# Minibinder design against peptide deformylase

The target is peptide deformylase from Streptosporangiales.

Target sequence: MTARQIRPFTDPVLRGVAEPVTVFDRALRDVVKALTLTMRAGPGRAGLAAPQLGLPLRVVAFDYDGKAGHVVNPRLELSERRIVADEACLSAPGVWCPLERSFSVVARGRDMYGKPVTVRAIGMLARVLQHEVDHLDGVLFSDHLAPEERERFLARV

Starting binder: MPERIVSEEEYGRLIAGKVRLRVVLSNGSIYDLVPRPDPSPDPEEREYDLYEVYYDEEEKGWYVGPRRRVKESQIPNLEEVIRSNIPKI

Modelled complex:
């Protein structure tokens, strides 16, 4: 399995709702490997969701600040406390915008072998997880912007 | 050094007591610059540790982001440098 092309922001695959994984097999492990290899193929890549590789499955991967992993069928518990930071998406290289996200999350799901996992995150890793799970629901981070701000952002993509 | 919440005492010892410069970005994010030990004899090659910081009223402590390395020559354009290193997600 090799690194795969990351789909651009305009690709319709990023607007679909990704399918839950129901079978934990070799094909699922290949998806996780593709996510991992693709993140490692370039510098500063901290998260990736399977739809960004054209795979409409509920799988996300992360690699930030010494913490790396993946979550299959993730569900997030979000803090009420929120924080603003500049956010950038691998599907829209070279652009960013300030965006408010929950400061902390607890991500629950399974690993590629079907074992339960819990990922507790704050700050940037929490932002990564919220961003990647949005991709599973066809939500792009620009969707969180007010309409006029979103138009200005999309003109730069 | 990972992103974390630290006590006010620990923040004082690790960061606030050593800060050379605090930068507030246009989005309101706050960054503290701490000189590294053993500075380069070339002033423009001197390095600093850069930390995003945020007081968390719920935890009664300071969020401290991951350590980032910056050079003296980058300080005049620090907001641009920070933005060129936004994690890609």
């Amino acid at each position: 399995m090799t690194a795969r092309q990351i789909r651009p922001f305009t690709d319709p695959v990023l607007r679909g709702v990704a399918e839950p994984v129901t079978v934990f097999d070799r094909a699922l492990r290949d998806v996780v490997k593709a996510l991992t290899l693709t993140m490692r193929a370039g510098p500063g890549r901290a998260g990736l969701a399977a739809p960004q590789l054209g795979l409409p499955l509920r799988v996300v991967a992360f690699d930030y600040d010494g913490k790396a992993g993946h979550v299959v069928n993730p569900r997030l518990e979000l803090s009420e406390r929120r924080i603003v930071a500049d956010e950038a998406c691998l599907s829209a290289p070279g652009v960013w915008c300030p965006l408010e996200r929950s400061f902390s999350v607890v991500a629950r799901g399974r690993d590629m072998y079907g074992k339960p996992v819990t990922v507790r995150a704050i700050g940037m890793l929490a932002r990564v997880l919220q961003h990647e799970v949005d991709h599973l629901d066809g939500v792009l981070f620009s969707d969180h912007l007010a309409p006029e701000e979103r138009e200005r952002f999309l003109a730069r993509v | 050094m990972p992103e974390r919440i630290v006590s006010e005492e620990e923040y004082g010892r690790l960061i606030a007591g050593k800060v050379r410069l605090r930068v507030v970005l246009s989005n309101g994010s706050i960054y503290d610059l701490v000189p590294r030990p053993d500075p380069s004899p070339d002033p423009e090659e001197r390095e600093y540790d850069l930390y995003e910081v945020y007081y968390d009223e719920e935890e009664k402590g300071w969020y401290v982001g991951p350590r980032r390395r910056v050079k003296e020559s980058q300080i005049p354009n620090l907001e641009e440098v920070i933005r060129s290193n936004i994690p890609k997600i």

All structures and binding effects here are computed predictions, not measurements.

## The binder's terminal loops and fifth strand

The first design edits the starting binder with E3A and P87F, a probable large impairment of binding. Binder Glu3 originally hydrogen-bonds to the backbone of target Met124 and Leu125, while Pro87 rests against target Tyr64 and Met124. Alanine lacks the carboxylate and phenylalanine may crowd the tail, but no reliable pose emerges. The starting binder remains the working design.

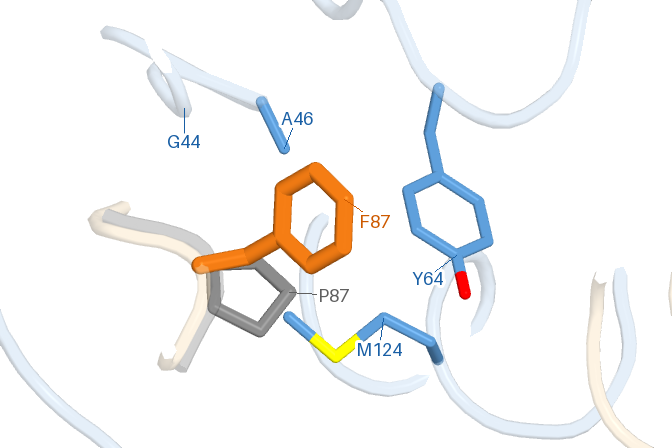
P87F near target Gly44, Ala46, Tyr64 and Met124, with the old side chain gray, the new one orange and target residues blue. Dashes in these pictures mark polar contacts in a single prediction; the text follows the consensus of the predictions, so the two can differ.

E58D, Y63A and I89F together are predicted to make the binder bind far worse and are dropped. Binder Glu58 pairs with target Arg81, Tyr63 covers target Phe103, Ile122 and Gly123, and terminal Ile89 nestles among target Ala46, Val128 and His131. Stripping one ring or forcing another into that pocket could be costly, though the pose is too uncertain to say which.

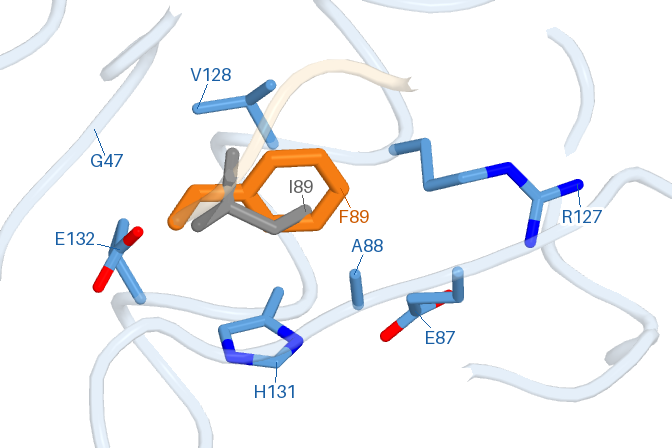
I89F among target Glu87, Ala88, Arg127, Val128 and His131.

Y63W with P87S likely disfavors complex formation strongly, and neither is kept. Tryptophan retains the tyrosine's contacts and adds target Ile83, while serine only grazes the target's Tyr64 and Met124. Losing proline's packing and rigidity may outweigh the larger ring, or the ring itself may fit poorly.

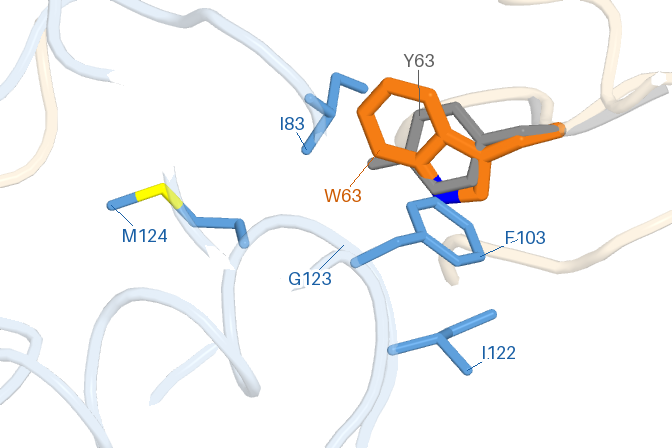
Y63W beside target Ile83, Phe103, Ile122, Gly123 and Met124.

P2A, G12N and P66L merit a look for their predicted weakening of binding, which rules them out. Binder positions 2 and 12 contribute little contact before or after. Pro66, in the fifth strand, lies against target Tyr64 and Asp65, whereas leucine merely brushes Tyr64. That looser fit is a plausible cause, despite a new hydrogen bond from binder Arg67 to that tyrosine.

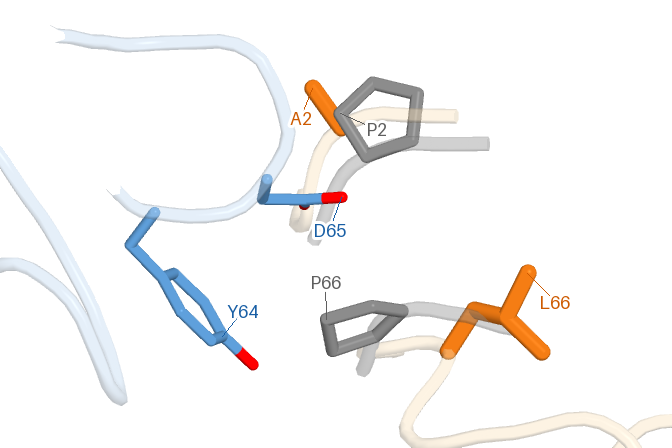
P66L and P2A near target Tyr64 and Asp65.

For E3K with R4H, the forecast is a large impairment, so both are set aside. Histidine settles against target Ile122, but lysine loses Glu3's hold entirely. A positive charge might seem to suit nearby target Asp65, yet lysine cannot accept hydrogen bonds from the backbone at target Met124 and Leu125, which probably matters more.

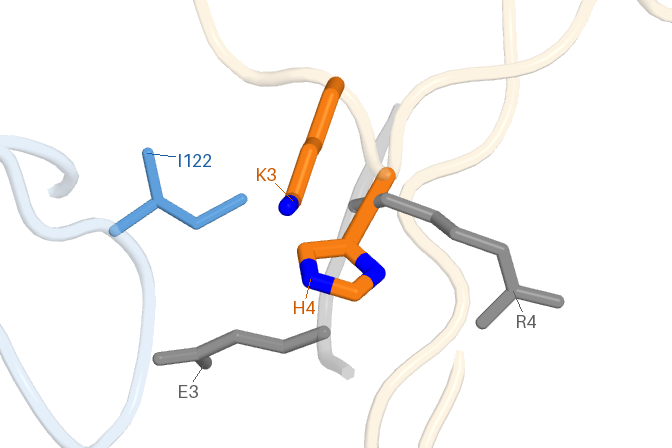
E3K and R4H near target Ile122, with the old binder laid onto the new pose.

R83L, I86H and P87I are expected to make binding far worse and are not retained. Binder Arg83, in the second helix, forms a salt bridge with target Asp86 and shares target Trp96 with binder Ile86. The edits remove that charge, make a hydrophobic contact more polar and replace the tail's proline. With no dependable pose, their effects cannot be separated.

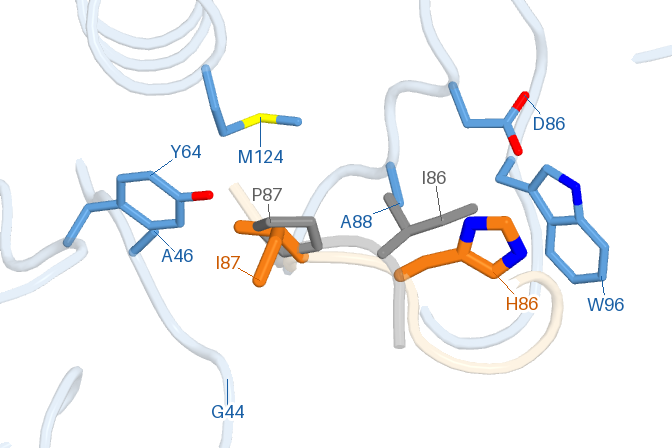
P87I and I86H near target Tyr64, Asp86, Trp96 and Met124.

## Along the target strand from Arg81 to Asp86

E52M with Q74E likely favors complex formation, and both enter the working design. Binder Glu52, in the fourth strand, has no steady target contact, while methionine reaches target Ile83. A flexible nonpolar chain suits this hydrophobic neighbor and plausibly explains the gain. Position 74 stays clear of the target, though an indirect contribution is possible.

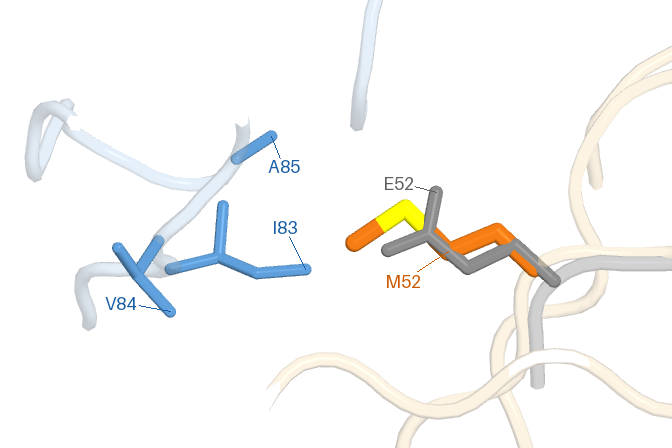
E52M beside target Ile83, Val84 and Ala85.

N27L, D56T and K88R deserve attention for a predicted drop in binding, and the working design stays unchanged. Leucine in the binder's loop keeps target Pro98 but gives up Asn27's contact with target Val84 and hydrogen bond to target Asp86, a possible cause. Thr56 gains packing on target Phe103. Arg88 preserves lysine's contacts, including backbone bonds to target Gly44 and Ala46.

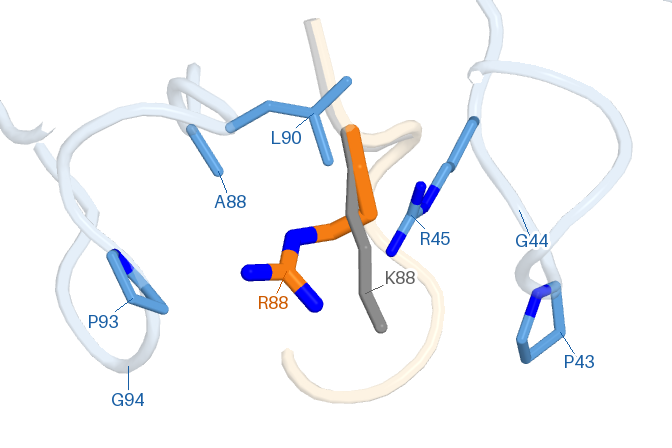
K88R near target Pro43, Gly44, Arg45 and Leu90.

V19L with E58D is a probable wash for binding and is not carried forward. Binder position 19 stays off the interface. In this working design Glu58 hardly reaches target Arg81, while the shorter aspartate forms a salt bridge with it, without any clear overall benefit.

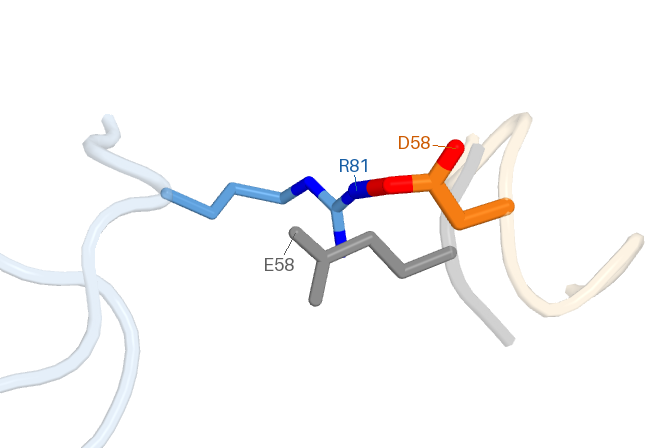
E58D beside target Arg81.

## The binder's N-terminus and contacts near target Asp86

E3R, R4Q and Y54F are predicted to leave the binder binding far worse and are discarded. Arginine loses Glu3's hydrogen bonds and only skims target Ile122, echoing the lysine variant. Position 4 remains marginal. Binder Phe54 adds packing against target Arg81 and Phe103 but lacks the hydroxyl that bonds to the backbone of target Arg82, so it may share the cost.

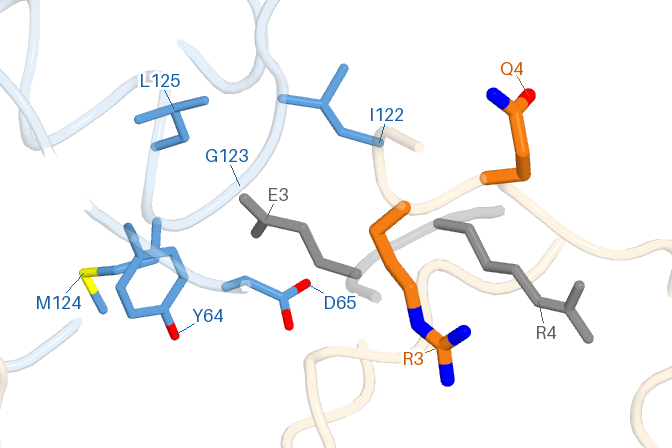
E3R and R4Q near target Tyr64, Asp65, Ile122, Met124 and Leu125.

M1L with N27D likely disfavors complex formation by a wide margin, and both are left behind. Binder position 1 barely meets target Asp65 either way. Asp27 replaces a hydrogen bond to target Asp86 with a like charge beside it, suggesting repulsion, and binder Met52 loses target Ile83.

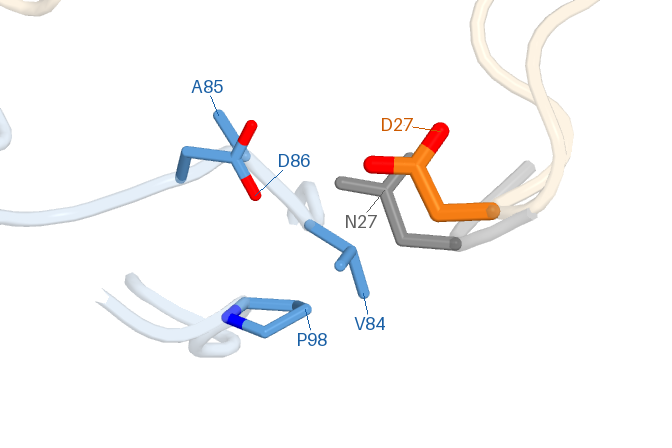
N27D near target Val84, Ala85, Asp86 and Pro98.

P2H with R83F is worth examining for a large predicted loss of binding, and is not adopted. Binder Phe83 keeps arginine's contact with target Trp96 and adds Gly94, while His2 has no steady contact. The pose shifts, and binder Glu3 loses its bonds to target Asp65 and Leu125. The local gain may come at the expense of that distant anchor.

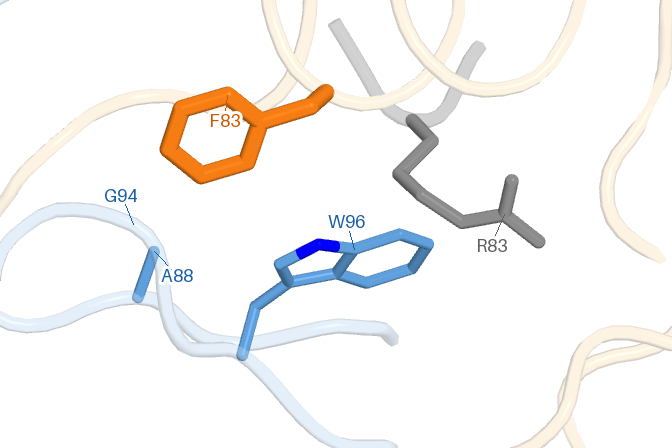
R83F beside target Ala88, Gly94 and Trp96.

## Around target Arg81 and Phe103

The outlook for M1L with E57L is a large impairment of binding, so neither stays. Binder Leu1 remains peripheral, Leu57 brushes target Arg81 where glutamate had no steady contact, and binder Lys88 loses packing against target Gly44. These small changes do not explain the drop. M1L also accompanied N27D, so that earlier loss cannot be assigned to Asp27 alone.

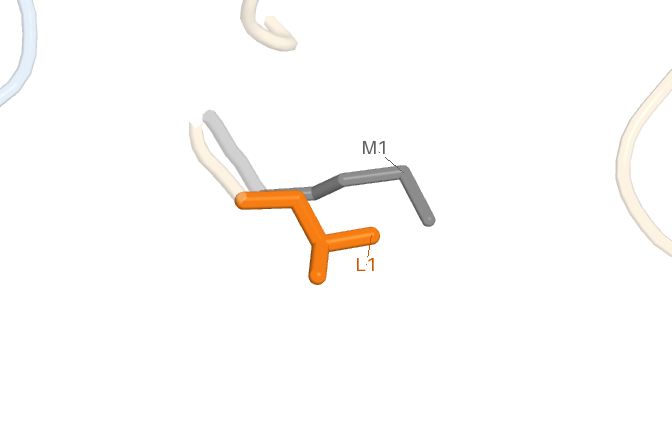
M1L, with no target residue close enough to be drawn.

E58D with R67H is predicted to make the binder bind better, and the pair joins the working design. Binder Asp58 again forms a salt bridge with target Arg81, and binder Tyr63 gains a hydrogen bond to the backbone of target Met124. Neither residue at position 67 holds the target steadily. Since E58D made no clear difference alongside V19L, the bridge cannot take sole credit.

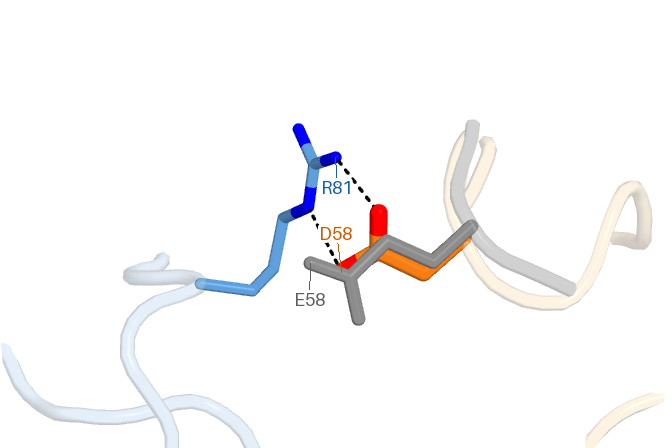
E58D next to target Arg81.

E57R with Y63I likely disfavors complex formation heavily, and both are dropped. Binder Glu57 now pairs with target Arg81, a bridge that arginine cannot make. Isoleucine loses all of Tyr63's contacts, including target Phe103 and the Met124 backbone. Both the charge reversal and the missing aromatic ring could contribute.

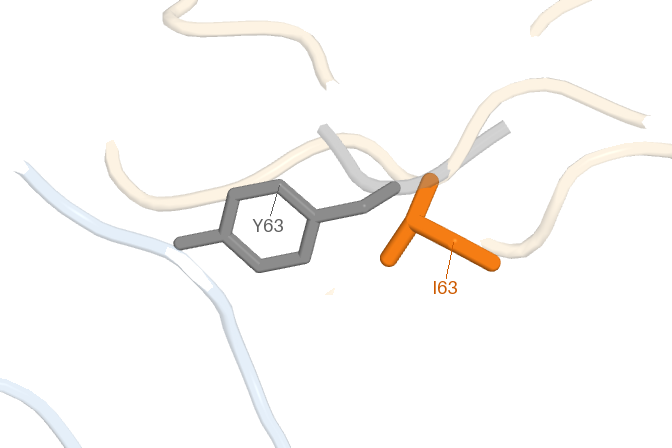
Y63I with the old binder laid onto the new pose and no target residue close enough to be drawn.

## The binder's strands and N-terminal loop

R20I, G61L and R68A warrant a look for their predicted improvement in binding, and all enter the working design. None of these strand positions steadily touches the target before or after. Elsewhere, binder Tyr54 gains a hydrogen bond to target Arg81 but loses Phe103, and binder Lys88 packs against target Gly44. A steadier sheet or reduced positive charge might help, but direct contacts offer no explanation.

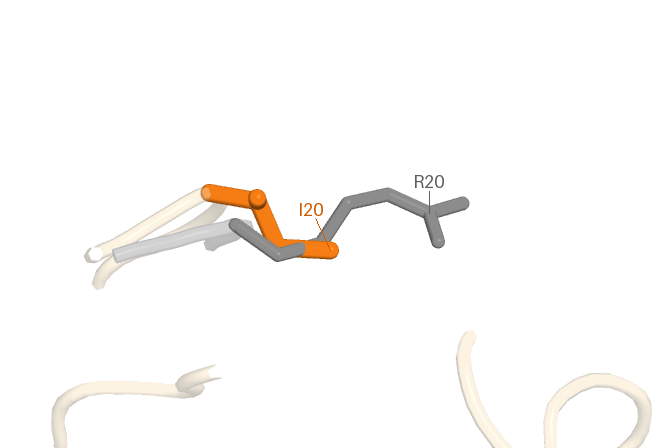
R20I, with no target residue near enough to be drawn.

E3A with Y63T is a probable large impairment of binding, and the working design stands. Binder Ala3 retains only its backbone bond to target Asp65, and Thr63 only its contact with target Phe103. Both lose their hydrogen bonds to the backbone of target Met124, which presumably loosens this end of the interface.

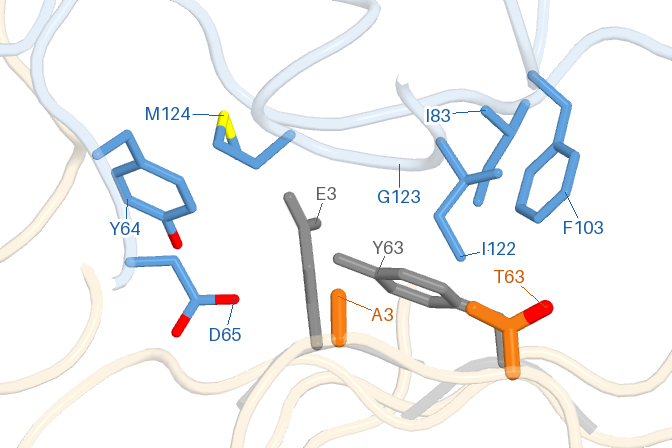
E3A and Y63T near target Tyr64, Asp65, Phe103, Ile122 and Met124.

## What the target asks of a binder

The best design carries R20I, E52M, E58D, G61L, R67H, R68A and Q74E. It is predicted to bind far better than the start, with a confidently modelled interface.

Final binder: MPERIVSEEEYGRLIAGKVILRVVLSNGSIYDLVPRPDPSPDPEEREYDLYMVYYDEDEKLWYVGPHARVKESEIPNLEEVIRSNIPKI

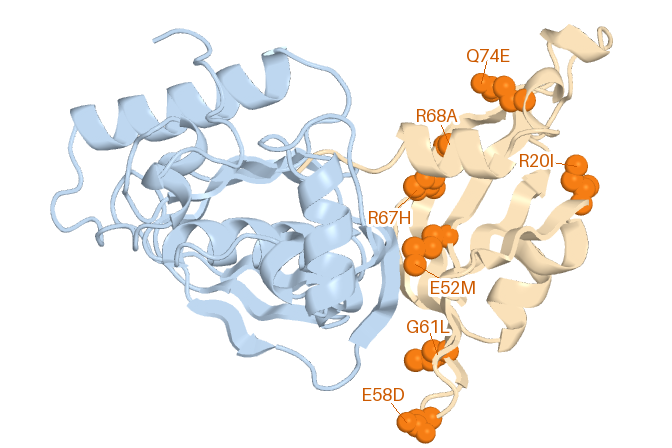
The final complex, with the target pale blue, the binder pale orange and side chains that differ from the start shown as orange spheres.

Because edits came in groups, individual preferences are inferences. The predictions favor glutamate at binder position 3 to accept hydrogen bonds from the backbone of target Met124 and Leu125, tyrosine at 63 over target Phe103 and Ile122, and proline at 66 beside target Asp65.

Along the target's strand, they favor a nonpolar chain such as Met52 against target Ile83, Tyr54 and acidic binder residues at 56 to 58 around target Arg81, and neutral, polar Asn27 facing target Asp86. Binder Arg83 and Ile86 cover target Asp86 and Trp96. The tail is best left with Pro87 against target Met124, the backbone of position 88 bonded to target Gly44 and Ala46, and aliphatic Ile89 beside target Val128 and His131.

The predictions argue against alanine or a positive charge at binder position 3, smaller residues at 63, hydrophobic replacements at 83 and losing Pro87. Like charges facing target Arg81 or Asp86 also appear best avoided.